# Nanobody substitutions at a surface of the dioxygenase AlkB

The target is the alpha-ketoglutarate-dependent dioxygenase AlkB from Alteromonadales, a member of a family known for repairing alkylated nucleic acids. The binder is a 114-residue nanobody, numbered sequentially rather than by an antibody scheme.

Target sequence: MQQDMFSTHSKRLVLQPMVDANVLYMVNFIDDPQATELYQNLRQNLSWRQDSIKMYGKSVKIPRLQAWYGDPEAKYTYSGLDMTPMPWNDALMNIKYDLEELCDTRFNSVLANYYRDGQDSMGWHADNEPELGEKPVIASVTLGQARDFDFRHNVTGEKVRFTLQNGSLLLMKGSTQRYWQHALPKRMRANCGRINLTFRNILQ

Starting nanobody: DVQLQESGGGLVQAGGSLRLSCAASGSFDYFYTVGWWRQAPGKEREFVARIRKLGDIDLADSVKGRFTISIDSAENTLALQMNRLKPEDTAVYYCFASRRGEYWGQGTQVTVSS

The two are predicted to dock like this:
Amino acid sequence: MQQDMFSTHSKRLVLQPMVDANVLYMVNFIDDPQATELYQNLRQNLSWRQDSIKMYGKSVKIPRLQAWYGDPEAKYTYSGLDMTPMPWNDALMNIKYDLEELCDTRFNSVLANYYRDGQDSMGWHADNEPELGEKPVIASVTLGQARDFDFRHNVTGEKVRFTLQNGSLLLMKGSTQRYWQHALPKRMRANCGRINLTFRNILQ
Amino acid sequence: DVQLQESGGGLVQAGGSLRLSCAASGSFDYFYTVGWWRQAPGKEREFVARIRKLGDIDLADSVKGRFTISIDSAENTLALQMNRLKPEDTAVYYCFASRRGEYWGQGTQVTVSS
Repeated sequence: MQQDMFSTHSKRLVLQPMVDANVLYMVNFIDDPQATELYQNLRQNLSWRQDSIKMYGKSVKIPRLQAWYGDPEAKYTYSGLDMTPMPWNDALMNIKYDLEELCDTRFNSVLANYYRDGQDSMGWHADNEPELGEKPVIASVTLGQARDFDFRHNVTGEKVRFTLQNGSLLLMKGSTQRYWQHALPKRMRANCGRINLTFRNILQ
Repeated sequence: DVQLQESGGGLVQAGGSLRLSCAASGSFDYFYTVGWWRQAPGKEREFVARIRKLGDIDLADSVKGRFTISIDSAENTLALQMNRLKPEDTAVYYCFASRRGEYWGQGTQVTVSS
């Protein structure tokens, strides 16, 4: 059976042809009307903050806002600071339960990133912190403005681009974080906001 | 509420074939897991076959090589093709689906005569 016979208008995770990775993409994980409503709700109600980092003695704001939710034991150390998440709310918990059943795995943490417009971005990185383990399962849900999302292979330099749609799910598994980095580039023509919800399991 | 309805059961001689179908009141794309379970007289309900949305297909060891499970997206039906049937396959066969809860059909009788 050919995989592409199941990809049109189907709510199926489609395996992407990427060496040294296990990346799957599903449009309409959350249908458009519900995803738009969820975007507005989370934009208004999550505990957004814009953190700063030090660069050459100057405090520079990161080009996005963040909010972190999860189980109390999902602690995380960043730049020498212990971080604890906010308690789950109903909206995020419902998404978590769907993802846990769909992916057959547990998630104890969600990092929300709010890109206010196309001038907000995220640079090249991998989700490879030790607290995530060797082969983390990362579920990324997009709400709001569709944005380009780039992968780059660490050795070969191969590039792959997705345009992550409102309500879509990008699932990253296996050795993906070991061999690939990803980024959300600036897009000056994007005039609306995007929320990304990154669900992870933080090991104790 | 989701409704599942099986069809295609009946009486068949050992070595024969039968195809079960399950229709749902909503799209099978809605569910995260769909499949078939069966219950023989005096026994507990047992797993037969399933398809998960991630694409994994699992079959019970007792039916591997004889049974095939599939989804027809155009007709929105879940099928179980049963070949080389044996008397021990005699059971009520139940359509199963799950998404934040379990959904079961009413069952269809399969009787395999020797």

The target site combines a helical stretch from Asn94 to Cys103, which displays the acidic Asp98 and Glu101, with the adjoining loop residue Asp104. Nearby lie an N-terminal loop bearing Lys11, Arg12 and Leu13, and the strand residues Met26, Leu171 and Lys173. All structures and outcomes here are computed, with each effect judged from a model's score for the interface and nothing measured in the laboratory.

## 1. Lys53→Gln/Leu54→Val/Arg100→Gln

Predicted affinity increases over the starting design, and all three substitutions are carried forward. In CDR2, Gln53 keeps the hydrogen bond to the target's Lys11 backbone and adds one to the Leu13 backbone, while removing a positive charge beside a basic loop. Val54 leaves the target's Leu13, stays on Cys103 and gains Leu102, Leu171 and Lys173. In CDR3, Gln100 replaces a salt bridge to the target's Asp98 with a hydrogen bond and loses Asn94 and Tyr97. No single change can take the credit.

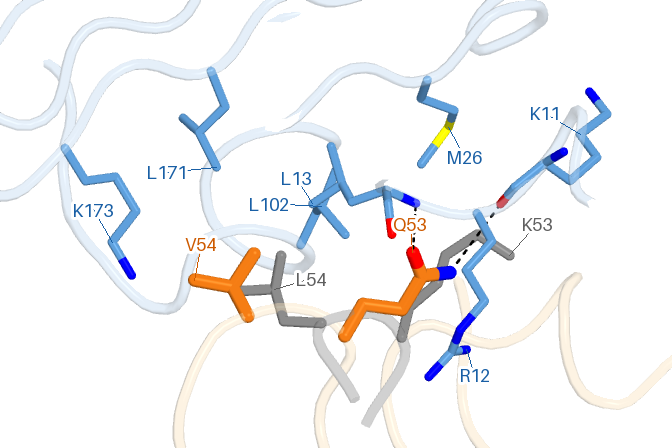
Leu54→Val and Lys53→Gln near the target's Lys11, Leu13 and Leu102, with old side chains gray, new ones orange and target residues blue. Dashes in these pictures mark polar contacts in a single prediction; the text goes by what most predictions agree on, which may be fewer bonds.

## 2. Arg52→Phe

This variant is predicted to bind worse than the best design so far. Arg52 in CDR2 forms a salt bridge with the target's Asp104, whereas Phe can only rest against Asp104 and Glu101. The binder shifts and, despite some new contacts, loses hydrogen bonds from its Tyr32 and Gln53. An uncharged ring seems a poor partner for this acidic patch.

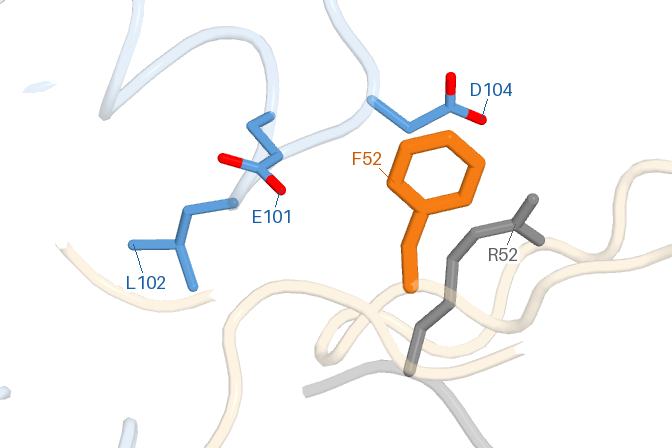
Arg52→Phe with the target's Glu101, Leu102 and Asp104.

## 3. Val54→Tyr

Predicted affinity decreases sharply. Val54 nestles against the target's Leu102, Cys103, Leu171 and Lys173, but with Tyr the model finds no reliable binding arrangement. The aromatic side chain may be too bulky for this spot.

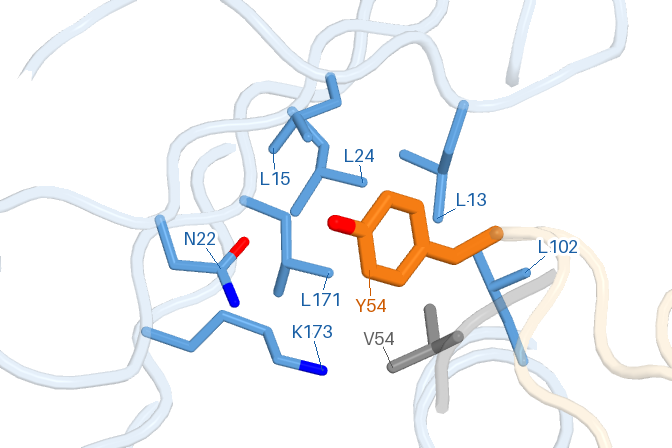
Val54→Tyr among the target's Leu13, Leu102, Leu171 and Lys173.

## 4. Arg52→Lys

Predicted affinity is essentially unchanged, and Arg52 stays. Lys preserves the salt bridge to the target's Asp104, and the binder's Asp29 picks up a contact with the target's His9. Set beside the Phe result, this suggests that position 52 mainly needs a positive charge.

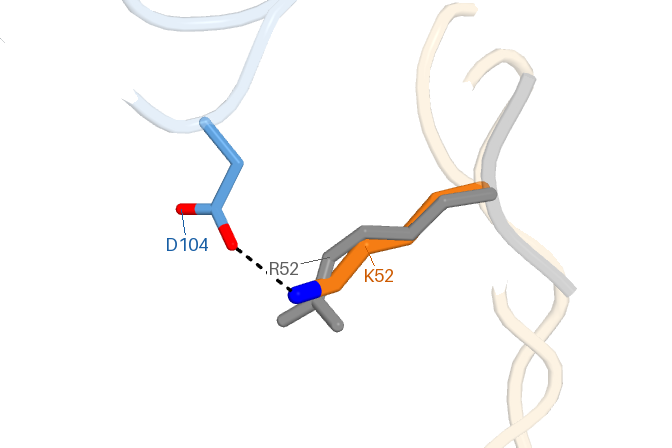
Arg52→Lys beside the target's Asp104.

## 5. Tyr30→Trp/Arg52→Lys/Arg99→Asn

The combination is far inferior by the score and yields no dependable model of the complex. Beforehand, Tyr30 in CDR1 only grazes the target's Lys11, and Arg99 in CDR3 sits near that same positive charge, so their contacts do not explain the loss. Because Lys52 is tolerated alone, suspicion falls on Trp30, Asn99 or the changes acting together.

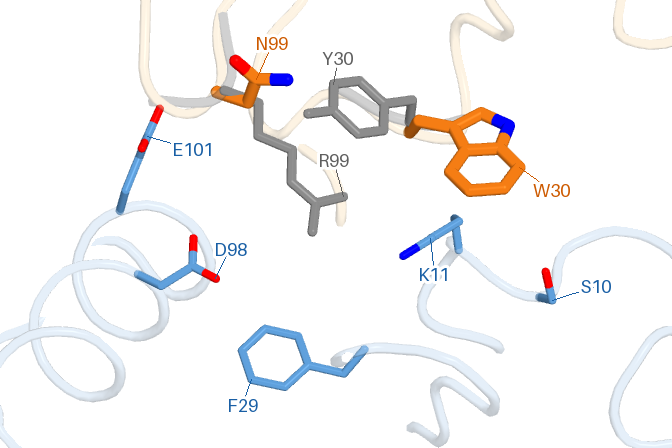
Tyr30→Trp and Arg99→Asn, overlaid on the earlier design's pose, with the target's Lys11, Phe29, Asp98 and Glu101.

## 6. Asp29→Ser/Gln53→Lys/Val54→Thr

This variant is predicted to bind much worse, and its placement on the target is uncertain. Ser cannot keep the salt bridge from Asp29 in CDR1 to the target's Arg12. Lys53 returns a positive charge to the edge of the basic loop, and Thr54 brings a hydroxyl to a largely nonpolar contact. Any of these could contribute.

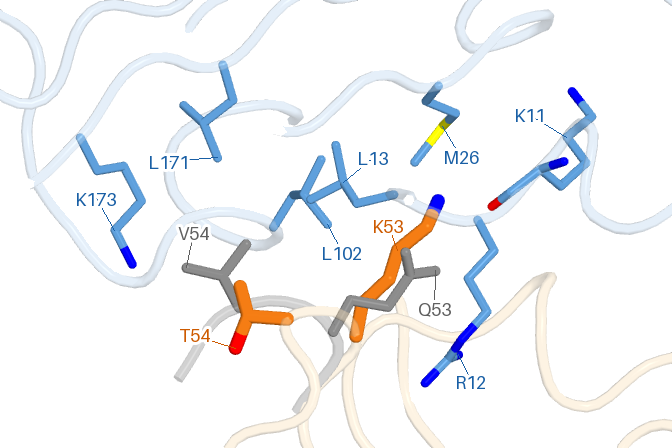
Val54→Thr and Gln53→Lys, superimposed on the earlier design's pose, near the target's Lys11, Arg12, Leu102 and Leu171.

## 7. Gln100→Arg

Predicted affinity increases, making this the best design so far. Both residues make a backbone hydrogen bond to the target's Glu101, but the longer, charged Arg also forms a salt bridge with Asp98, lies against Tyr97 and hydrogen-bonds to the side chain and backbone of Asn94. These gains apparently outweigh the binder's Val54 losing touch with the target's Leu102 and Lys173. The reversion also implies that the benefit in variant 1 comes from one or both CDR2 substitutions.

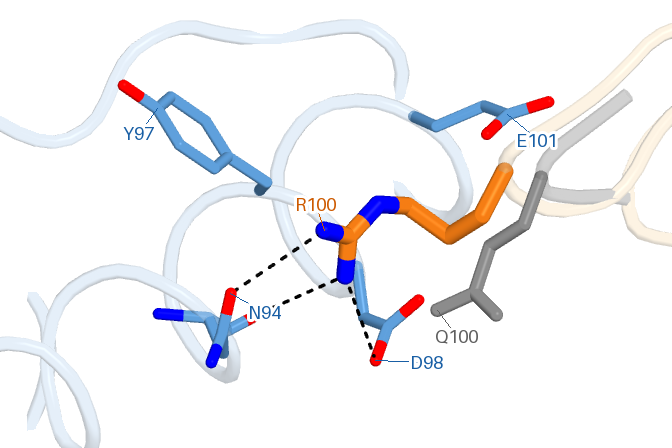
Gln100→Arg with the target's Asn94, Tyr97, Asp98 and Glu101.

## 8. Asp29→Ser

A large decrease in predicted affinity follows. Ser still touches the target's Arg12 but cannot pair with its charge. The binder moves, losing the hydrogen bonds from its Gln53 and Arg100 to the backbones of the target's Lys11 and Asn94, respectively. The salt bridge probably holds the wider interface in register, and its removal may also account for much of the loss in variant 6.

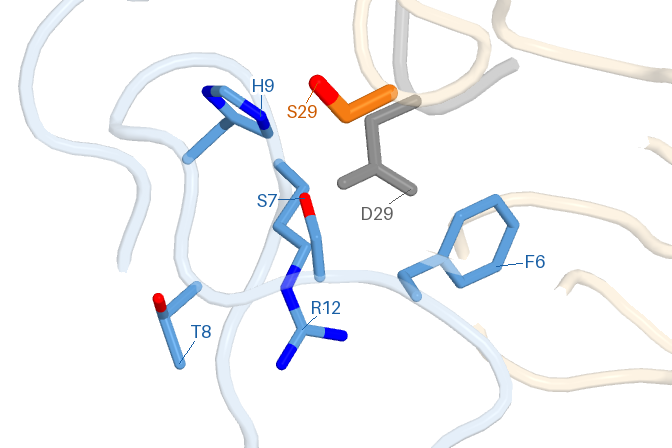
Asp29→Ser beside the target's Thr8, His9 and Arg12.

## 9. Ser98→Tyr

By the score, this variant is markedly inferior. The binder's Ser98 in CDR3 hydrogen-bonds to the target's Glu101, whereas Tyr bonds to the target's Asp98 and packs against both acids. The complex rearranges: the binder's Tyr32 in CDR1 loses its own hydrogen bond to that Asp98, and Arg100 lets go of the target's Asn94 backbone. The large ring seems to win its contacts at its neighbors' expense.

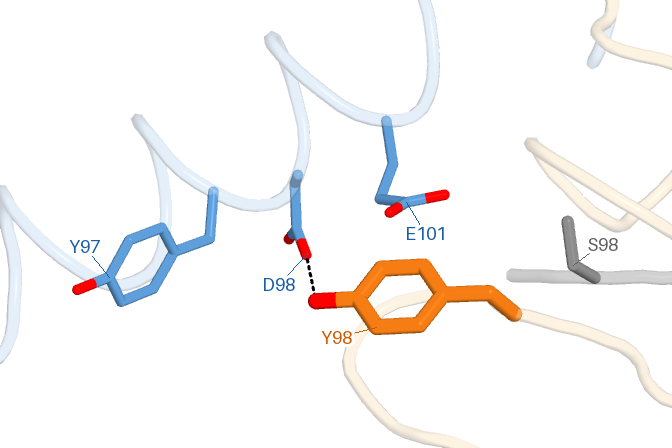
Ser98→Tyr with the target's Tyr97, Asp98 and Glu101.

## 10. Tyr32→Met/Arg52→Gly/Arg100→Tyr

Predicted affinity decreases steeply, and no credible docking emerges. Met lacks the hydroxyl with which Tyr32 bonds to the target's Asp98 while lying across Glu101 and Leu102. Gly52 and Tyr100 remove the charges that pair with the target's Asp104 and Asp98. Several links to the acidic face go at once, so their individual costs cannot be separated.

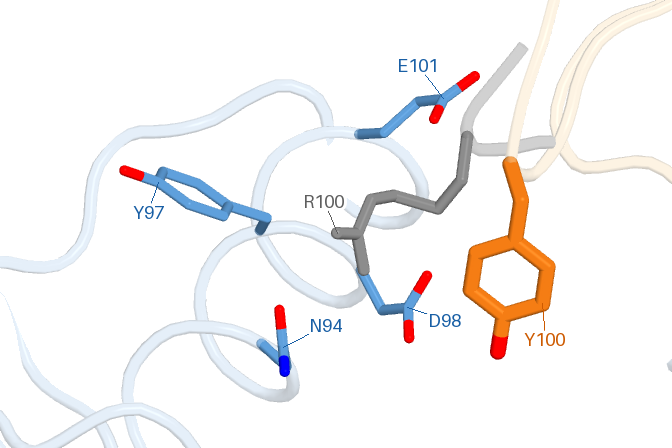
Arg100→Tyr, laid onto the earlier design's pose, with the target's Asn94, Tyr97, Asp98 and Glu101.

## 11. Arg100→Leu

The nanobody is predicted to bind far worse, with no well-defined complex. The Leu side chain can supply neither the salt bridge to the target's Asp98 nor the hydrogen bonds to Asn94. Gln at this position still supports a bound arrangement, which suggests that polarity matters here and that charge adds to it.

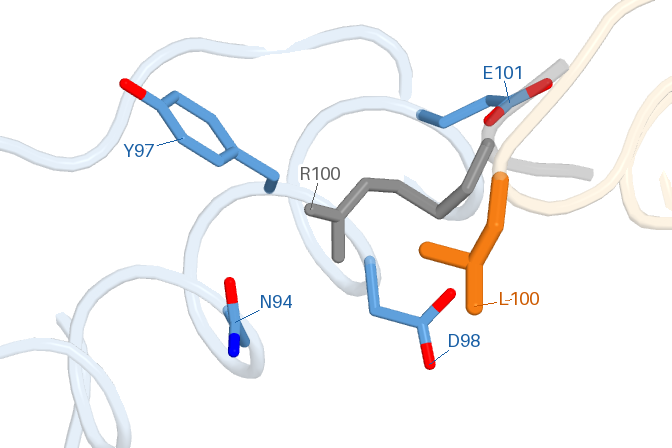
Arg100→Leu near the target's Asn94, Tyr97, Asp98 and Glu101.

## 12. Tyr30→Arg

Predicted affinity decreases. Like Tyr, Arg makes only glancing contact with the target's Lys11, and elsewhere the binder's Val54 loses its contact with the target's Cys103. An extra positive charge near the basic loop may be unfavorable, although the contacts offer no firm explanation.

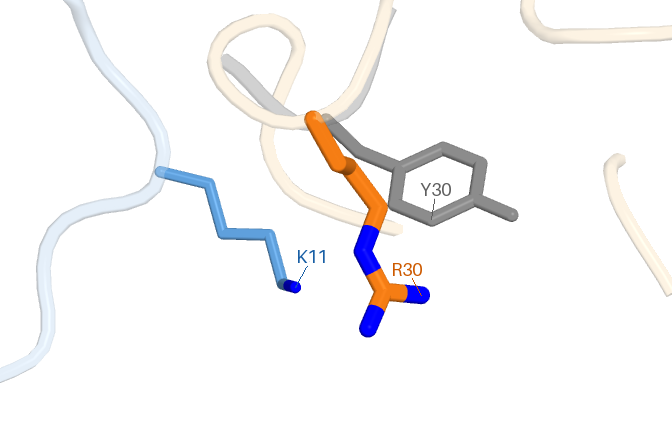
Tyr30→Arg next to the target's Lys11.

## 13. Gln53→Phe/Arg99→Asp/Arg100→Val

This triple variant is greatly inferior by the score, and the model cannot position it with confidence. The Phe side chain cannot hydrogen-bond to the backbone of the target's Lys11 and Leu13 as Gln53 can, and Val100 gives up the salt bridge to the target's Asp98. Asp99 could in principle complement the target's Lys11, but any such benefit is hidden here.

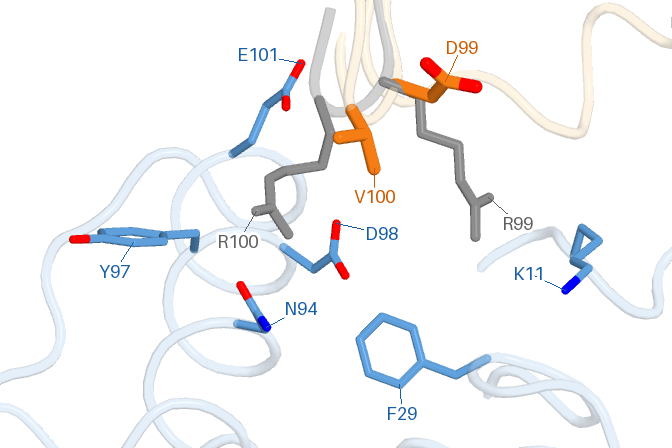
Arg100→Val and Arg99→Asp, placed on the earlier design's pose, with the target's Lys11, Asn94, Asp98 and Glu101.

## 14. Arg100→Val

On its own, this substitution is predicted to make binding much worse, again without a trustworthy pose. Short, nonpolar Val cannot reproduce the polar network that Arg builds with the target's Asn94 and Asp98. This change could suffice to explain variant 13, leaving the effects of Phe53 and Asp99 unresolved.

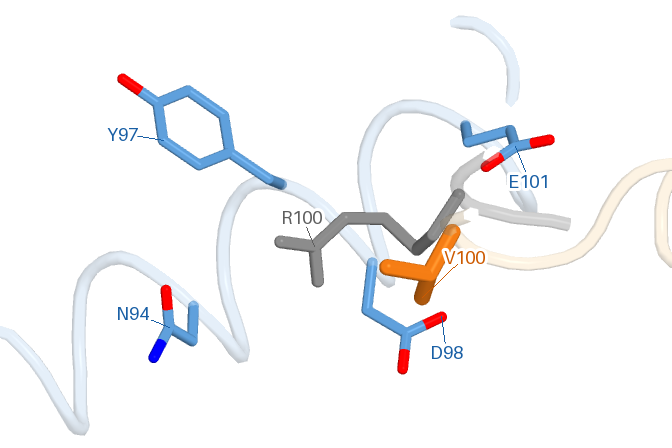
Arg100→Val with the target's Asn94, Tyr97, Asp98 and Glu101.

## 15. Val54→Ile

The variant is superior by the score, and Ile54 is carried forward. Both side chains pack against the target's Cys103, so no new contact accounts for the gain. Ile keeps the branched shape of Val and adds one carbon, which may fill the space more snugly without the bulk of Tyr.

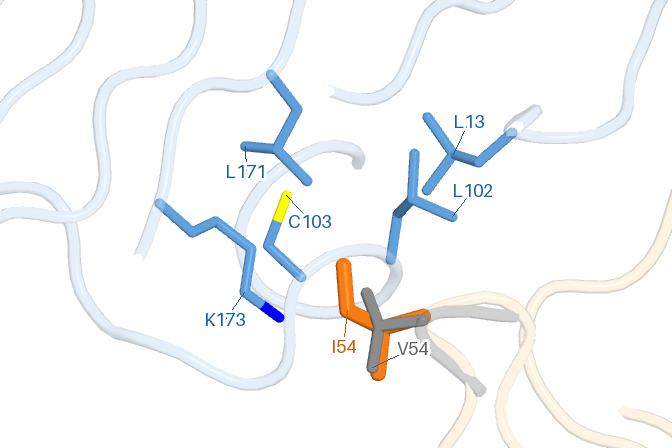
Val54→Ile among the target's Leu13, Leu102, Cys103, Leu171 and Lys173.

## 16. Arg52→Thr

Predicted affinity decreases, so Arg52 is retained. Thr makes no persistent contact with the target, and the binder's Arg50 takes over the salt bridge to the target's Asp104. That replacement seems not to compensate fully, consistent with a preference for a long, positive side chain at position 52.

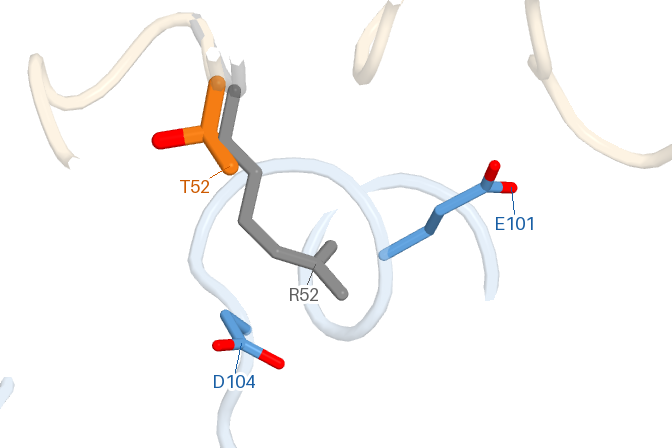
Arg52→Thr near the target's Glu101 and Asp104.

## The final design and the target's preferences

The best design overall is variant 15, which differs from the start by Lys53→Gln/Leu54→Ile. It is predicted to bind far better than the starting nanobody, although confidence in its modelled interface is only moderate.

Final nanobody: DVQLQESGGGLVQAGGSLRLSCAASGSFDYFYTVGWWRQAPGKEREFVARIRQIGDIDLADSVKGRFTISIDSAENTLALQMNRLKPEDTAVYYCFASRRGEYWGQGTQVTVSS

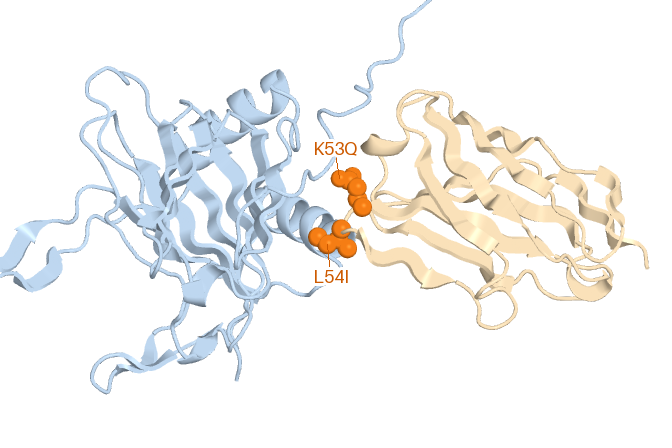
The whole final complex, with the target pale blue, the binder pale orange and side chains that differ from the start as orange spheres.

The predictions favor a binder that matches both charged regions of the site. On the acidic side, they favor Arg100 against the target's Asp98 and Asn94, and Arg or Lys at position 52 against Asp104. On the basic side, they favor the binder's Asp29 paired with the target's Arg12. Neutral Gln53 bonds to that loop's backbone, though its contribution is never isolated.

Between these regions, the models prefer a medium-sized aliphatic residue at position 54, with Ile ahead of Val against the target's Cys103. They also favor the binder's small, polar Ser98 bonded to the target's Glu101, beside a Tyr32 that bonds to the target's Asp98 but is not tested alone. The changes to avoid, by these predictions, are Tyr at binder position 54 or 98, nonpolar side chains at 100, Arg at 30, and loss of the charge at 29 or 52.